Substitutions in a nanobody designed against an NTF2 family protein

The target is a nuclear transport factor 2 family protein from Mesorhizobium: MDESCTWHTPGKSPIAGDYEGREATFGQFGRYGGETNGTFRADLLHVMASEDGRVVGVHRNTGERNGKRLDVLCCIVFDIKNGKVIDGREHFYDLYAWDAFWA

The starting nanobody, numbered sequentially like the target, is: DVQLVESGGGLVQAGGSLRLSCAASGFTSDDYYMYWGRQAPGKGREWVSGISYSGKYPAYASSVKGRFTISRDNAKNTLYLQMNNLKPEDTALYYCVKIRMSIFGGVISFRFPAYWGQGTQVTVSS

This is the structural model for those sequences.
Amino acid sequence: MDESCTWHTPGKSPIAGDYEGREATFGQFGRYGGETNGTFRADLLHVMASEDGRVVGVHRNTGERNGKRLDVLCCIVFDIKNGKVIDGREHFYDLYAWDAFWA
Amino acid sequence: DVQLVESGGGLVQAGGSLRLSCAASGFTSDDYYMYWGRQAPGKGREWVSGISYSGKYPAYASSVKGRFTISRDNAKNTLYLQMNNLKPEDTALYYCVKIRMSIFGGVISFRFPAYWGQGTQVTVSS
Repeated sequence: MDESCTWHTPGKSPIAGDYEGREATFGQFGRYGGETNGTFRADLLHVMASEDGRVVGVHRNTGERNGKRLDVLCCIVFDIKNGKVIDGREHFYDLYAWDAFWA
Repeated sequence: DVQLVESGGGLVQAGGSLRLSCAASGFTSDDYYMYWGRQAPGKGREWVSGISYSGKYPAYASSVKGRFTISRDNAKNTLYLQMNNLKPEDTALYYCVKIRMSIFGGVISFRFPAYWGQGTQVTVSS
């Protein structure tokens, strides 16, 4: 992750937002881990790339939080420069399920 | 290897304040995320507040926002939780957690191995 990378989580939940910088982005990832008591996983299923270095990863996101269970697919669109992620944008197959999990 | 020791709990009247500390040893990474969780009797674990590795980006559960303040002192390897205006609902075993985060060098899986403290009891009487 580049120090000036940006990260974009969609939706209306408390974790949604645009995060500027590596520390802000890692803070957001830390919330995934912390709020699920360490159960959050984003398992990579597929990777696609364009000729200009745009990468899309499809991940299965799972976890448990406040008696709720998450099991959704997410497409993350990455911008990569010099071998580092400089931008990431999450696109969930079921954003309603994602928002309900974090409510 | 990694040890987390909480202190500062106790019995306090509603409306009072406590400051919890978590002394950490055995970790050296810039990228560790730390948080406070709590567990009330007969209930599951609840995330309370977390903080980014330099302390720049705190976050709070809605039930404690405006009353609790998280901070860290990396020179002392210590995490703090300042708890103000305590309510009986805040009664719980409070524990600190350190999360190792996967480094993102592309599209790699996220895994969050956690290191847990034993906890310190906070009891708020009405």

All structures and binding outcomes here are computed predictions, not experimental measurements.

The first design, Tyr33Leu in the nanobody's CDR1, ranks far lower than the starting sequence. Tyr33 lies against Gly27 and Gly30 of a target helix, and with leucine no reliable complex emerges. Glycines leave the helix backbone exposed, which probably suits a flat ring better than a shorter, branched side chain.

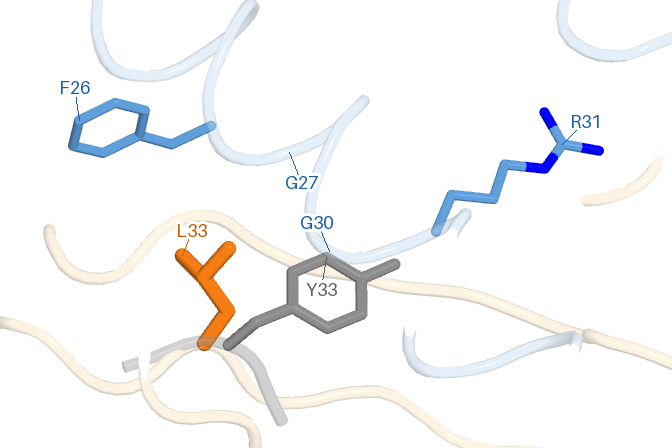
Tyr33Leu near target Gly27 and Gly30, with the old side chain gray, the new one orange and target residues blue. These views use one predicted model apiece and draw its polar contacts as dashes; only those that persist from model to model count as bonds in the text.

Tyr35Ile, also in CDR1, comes out behind the start in the prediction. The tyrosine covers target Gly34, farther along the same helix, and may do so better than a small aliphatic group can. The variant's placement is too uncertain to confirm this.

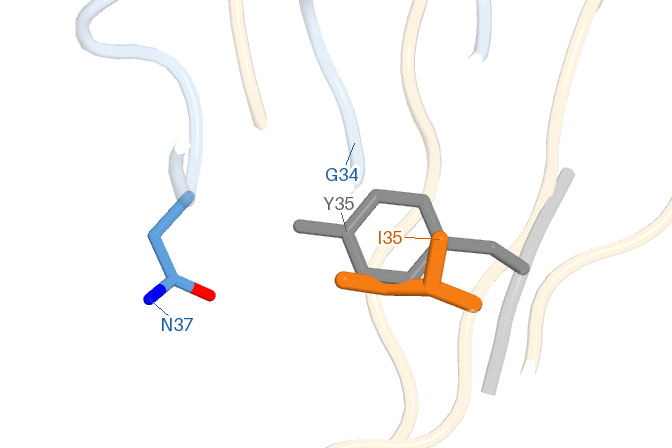
Tyr35Ile near target Gly34 and Asn37.

Combining Ala59Leu in CDR2 with Gly105Glu and Ile108Met in CDR3 is computed to be highly unfavorable. Ala59 rests against target Arg31, Ile108 grazes target His59, and Gly105 has no lasting partner. The variant finds no dependable binding mode, and no single substitution can be blamed.

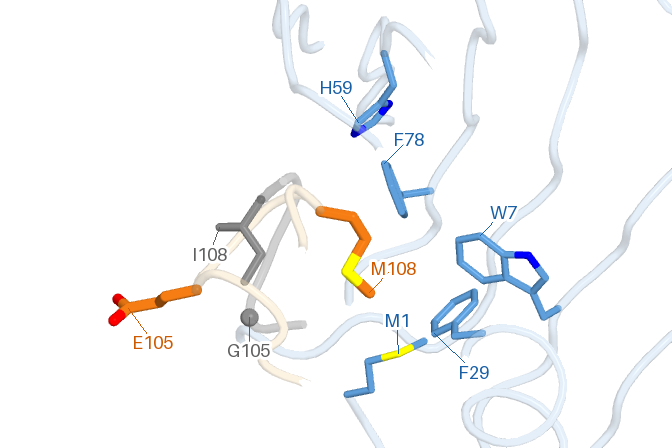
Ile108Met and Gly105Glu near target Trp7, Phe29, His59 and Phe78.

Gly55Arg in CDR2 with Met101Tyr in CDR3 is predicted to weaken binding greatly. Gly55 just reaches target Glu23, while Met101 nestles against target Phe26, Phe29 and Gly30. A rigid ring may fit there less well than flexible methionine, but the variant cannot be placed reliably and the arginine could also be responsible.

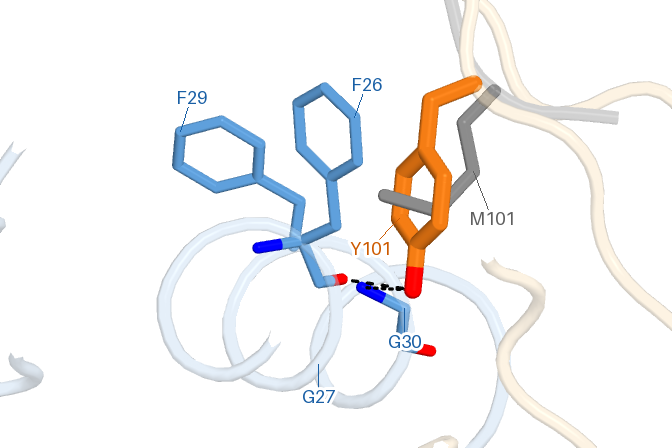
Met101Tyr near target Phe26, Phe29 and Gly30.

The CDR3 pair Met101Asp and Phe104Pro ranks far below the start, again without a credible complex. Aspartate brings a charge to a position that faced the target's phenylalanines, which is usually costly. Phe104 has no stable contact to lose, though proline could distort the loop.

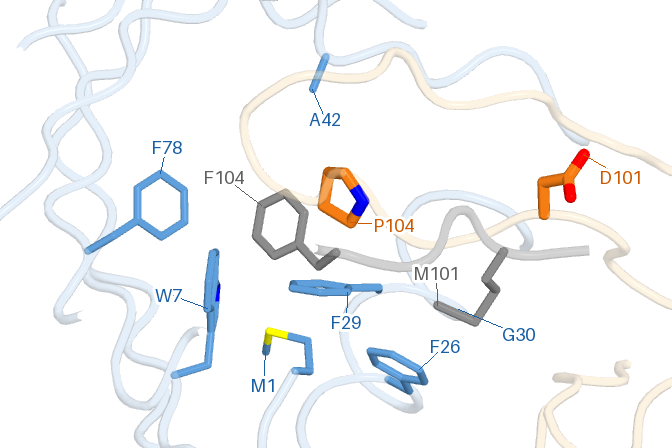
Phe104Pro and Met101Asp, laid onto the earlier pose, near target Phe26 and Phe29.

Ser54Gly in CDR2 is predicted to strengthen binding. Serine hydrogen-bonds to target Glu23 through both side chain and backbone, and glycine keeps the backbone bond. The nanobody's Gly55 now also bonds to Glu23, and its Tyr53 bonds to target Arg22 and the Glu23 backbone. Glycine plausibly lets the loop wrap the carboxylate more closely. Although CDR3 loses hydrogen bonds to target Ala42 and Leu44 and a contact with Phe29, this design becomes the current lead.

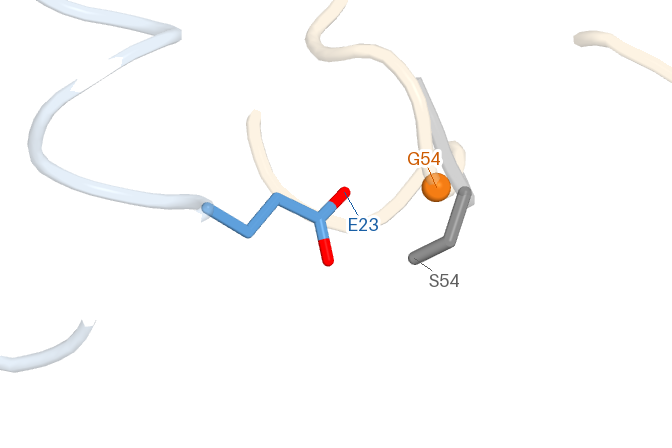
Ser54Gly beside target Glu23.

Against the new lead, Tyr35Val with Gly106Asp in CDR3 is computed to be unfavorable. Valine gives up the contact with target Gly34, and aspartate loses the glycine's light touch on target Val55 and Phe78, a hydrophobic surface ill suited to a charge. The nanobody shifts, drawing away from target Phe26 and Gly33.

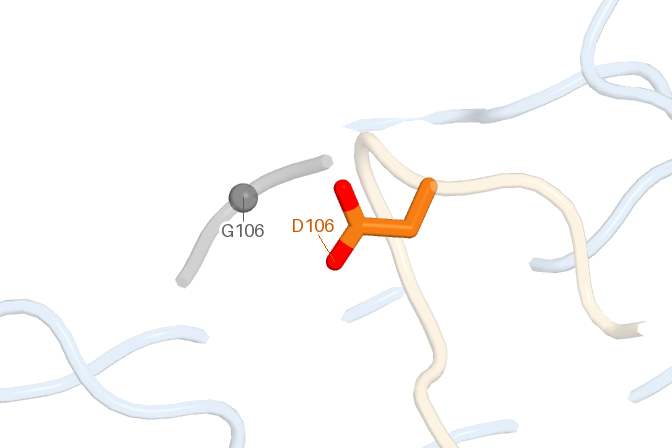
Gly106Asp, with the old binder laid onto the new pose and no target residue close enough to draw.

Gly55His alone comes out far behind the current lead in the prediction. The backbone of Gly55 bonds to target Glu23, and with histidine no trustworthy arrangement is found. This side chain may disturb the loop around the glutamate, although the contacts do not show how.

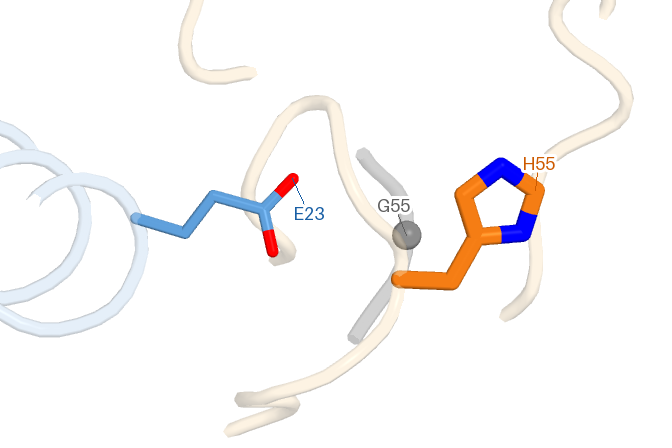
Gly55His beside target Glu23.

A design with Tyr53Asn, Gly55Leu and Ala59Gly, all in CDR2, ranks much lower. None of the new residues keeps a stable contact, so their predecessors' interactions with target Arg22, Glu23, Phe26 and Arg31 disappear. The nanobody's Ser52 also loses its bond to Glu23. Much of this loop's hold is gone, though the damage cannot be apportioned.

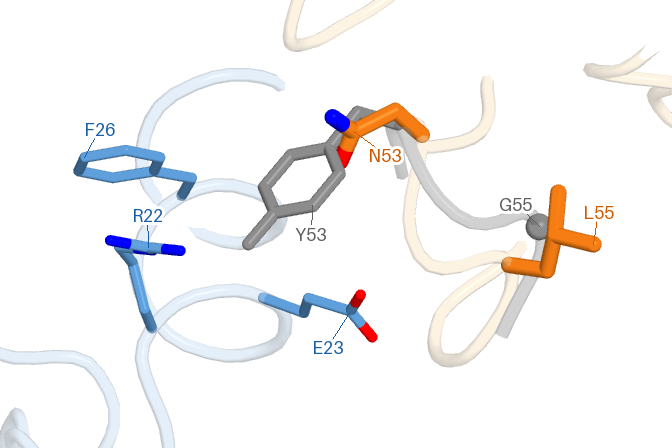
Tyr53Asn and Gly55Leu near target Arg22, Glu23 and Phe26.

Tyr53Phe, together with Ile99Val in CDR3, is predicted to weaken binding. Phenylalanine still lies against target Arg22, Glu23 and Phe26 but, lacking a hydroxyl, forms none of tyrosine's hydrogen bonds. The shorter valine no longer reaches target Gly33. Either trimming could account for the result.

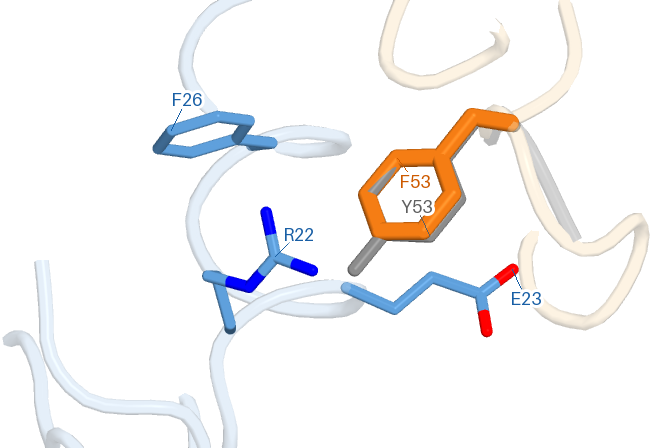
Tyr53Phe near target Arg22, Glu23 and Phe26.

Gly55Tyr, combined with Val107Leu and Phe112Ala in CDR3, ranks below the current lead. Tyr55 retains the backbone bond to target Glu23, so a large side chain here need not break it. Residue 107 trades target Leu44 for Phe78, and alanine skims target Gly33, Gly38 and Phe40, where Phe112 has no firm contact in this lead. These changes offer no clear explanation.

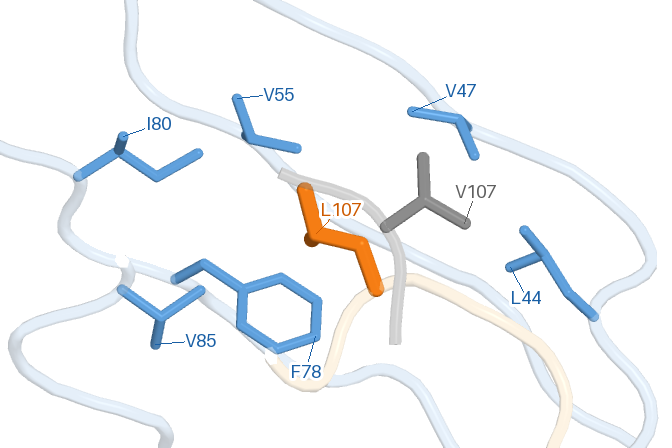
Val107Leu near target Leu44 and Phe78.

The CDR3 substitutions Gly106Leu, Ile108Phe and Phe110Trp together come out ahead in the prediction. Trp110 keeps the phenylalanine's contacts with target Phe29 and Ala42, adds Trp7 and Tyr32, and pairs its backbone with that of Ala42. Leu106 meets target Met1, Phe29, Phe78 and Val85. Residue 108 exchanges contact with target Trp7 and Phe78 for a backbone bond to His59. The nanobody's Val107 also bonds to His59, and its Ser109 regains the backbone of target Leu44. Fuller hydrophobic packing and a better anchored backbone probably both contribute, and all three substitutions pass into the current lead.

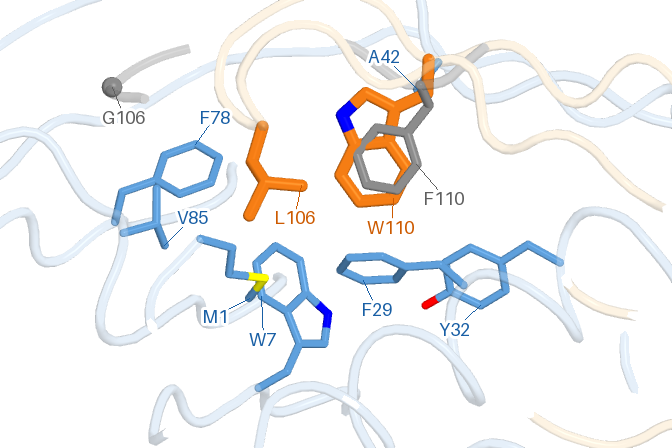
Phe110Trp and Gly106Leu among target Trp7, Phe29, Tyr32 and Phe78.

Leu106Gly with Val107Ile is computed to be favorable. Restoring glycine leaves only glancing contact with target His59, Ile76 and Phe78. Ile107 keeps the backbone bond to His59 and the contact with Phe78, while exchanging target Val47 and Val55 for Val85. Leucine at 106 is evidently dispensable, and the loop may settle better with its bulk at 107. This design becomes the current lead.

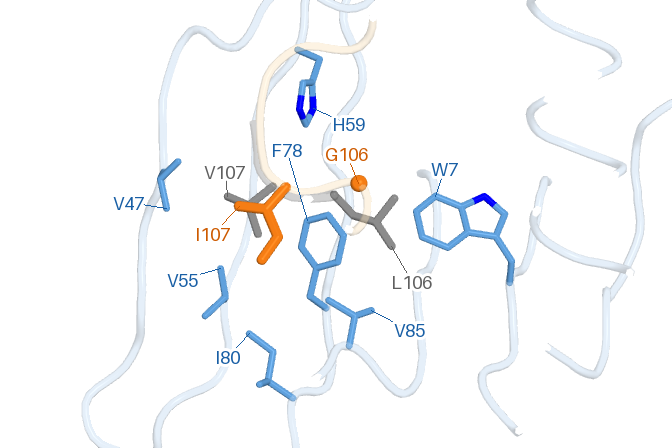
Val107Ile and Leu106Gly near target His59, Phe78 and Val85.

Met34Arg and Tyr35Ile in CDR1, with Tyr57Leu in CDR2, are predicted to weaken binding sharply. Ile35 still meets target Gly34, but Leu57 leaves the tyrosine's place against target Glu23 and Ala24 and only brushes Gly27. The nanobody also loses its Asp31 salt bridge to Arg22 and its Ser52 bond to Glu23. Residue 34 has no stable target contact in either form; it normally points into a nanobody's core, where arginine could disturb the fold.

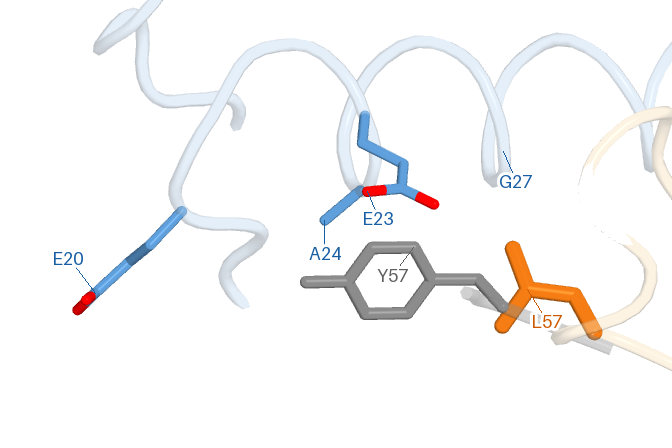
Tyr57Leu near target Glu23, Ala24 and Gly27.

Phe112Tyr ranks lower than the current lead. In this lead Phe112 sits against target Phe29, Gly33 and Phe40. Tyrosine keeps these contacts and adds a hydrogen bond to the Phe29 backbone, while the nanobody's Tyr53 loses its bond to the Glu23 backbone. The new bond may not repay the cost of burying a hydroxyl.

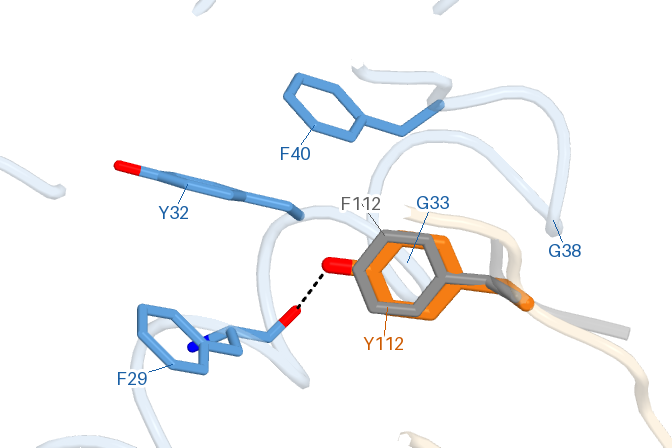
Phe112Tyr near target Phe29, Gly33 and Phe40.

With Tyr33Thr and Gly105Tyr, the design falls behind in the prediction. Threonine keeps target Gly30 but loses Gly27, consistent with a need for a broad ring there. Tyr105 merely grazes target Val85, and the nanobody's Ile103 and Ile107 lose target Phe29 and Val85, respectively. Either substitution may be at fault.

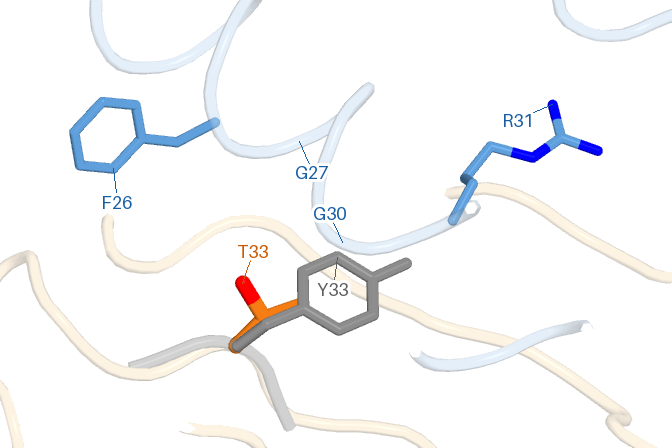
Tyr33Thr near target Gly27 and Gly30.

The combination of Gly55Ser, Gly105Asn and Phe112Gln is computed to be unfavorable. Ser55 preserves the backbone bond to target Glu23, but neither Asn105 nor Gln112 holds on to the target, and the nanobody's Trp110 loses target Tyr32. New backbone bonds to target Asn37 and Leu44 apparently do not compensate. Removing the ring from beside target Phe29 and Phe40 is a plausible cause, though it is not isolated.

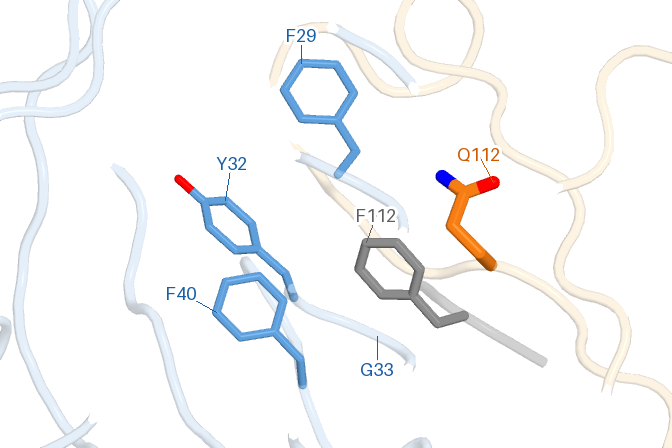
Phe112Gln near target Phe29, Gly33 and Phe40.

Trp110Val is predicted to weaken binding. Valine maintains the backbone pairing and side-chain contact with target Ala42 but loses Trp7, Phe29 and Tyr32. Because this substitution stands alone, it is good evidence that filling the space among the target's aromatic rings matters.

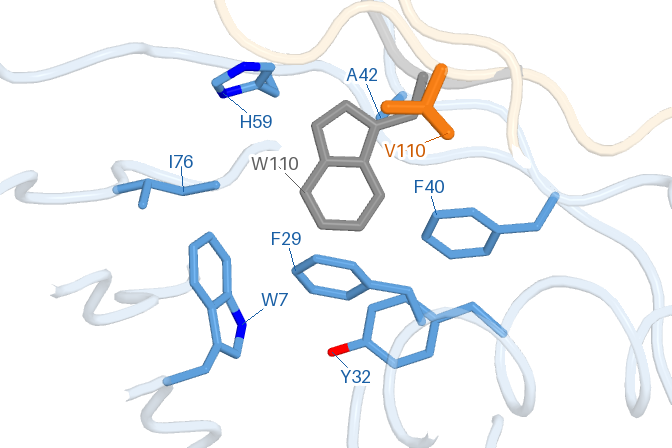
Trp110Val near target Trp7, Phe29, Tyr32 and Ala42.

Gly106Ser, Ile107Phe and Phe112Glu together rank far lower. Ser106 has no lasting contact, and Phe107 moves to target Ile80, giving up Phe78, Val85 and the bond to His59. Glu112 only skirts target Gly33, Gly38 and Phe40. An oversized residue at 107 and a charge facing a nonpolar patch could each contribute.

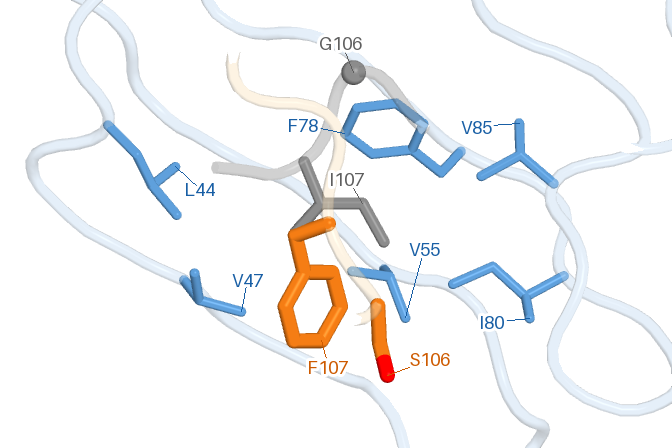
Ile107Phe and Gly106Ser near target Phe78, Ile80 and Val85.

The best design overall carries Ser54Gly, Val107Ile, Ile108Phe and Phe110Trp. It ranks far higher than the start, and its interface is predicted with confidence. Its sequence is: DVQLVESGGGLVQAGGSLRLSCAASGFTSDDYYMYWGRQAPGKGREWVSGISYGGKYPAYASSVKGRFTISRDNAKNTLYLQMNNLKPEDTALYYCVKIRMSIFGGIFSWRFPAYWGQGTQVTVSS

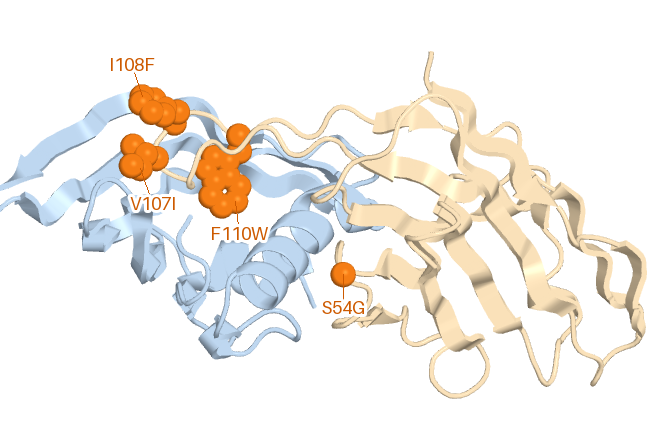
The final complex, with the target pale blue, the nanobody pale orange and side chains that differ from the start as orange spheres.

Against the target's glycine-rich helix, the predictions favor flat aromatic cover from the nanobody's Tyr33 and Tyr35, with Ile99 and Met101 alongside. Around target Glu23 they favor a CDR2 that offers backbone hydrogen bonds, with glycine at 54 and 55. Ser52, Tyr53 and Tyr57 complete this site, and the nanobody's Asp31 pairs with target Arg22.

In CDR3, the predictions favor tryptophan at 110 among target Trp7, Phe29 and Tyr32, and phenylalanine at 112 beside target Phe29 and Phe40. The preferred loop has glycine at 106, isoleucine at 107 against target Phe78 and Val85, and phenylalanine at 108, although these are tested only in combination. It is held by hydrogen bonds to target Ala42, Leu44 and His59 and by a salt bridge from its Arg111 to target Asp43.

The predictions disfavor shrinking the aromatic residues at 33, 35 and 110, replacing Gly55, and adding a hydroxyl at 112. Designs that turn charged or polar side chains toward the target's hydrophobic patches also rank lower, and an extra hydrogen bond is no guarantee of a predicted gain.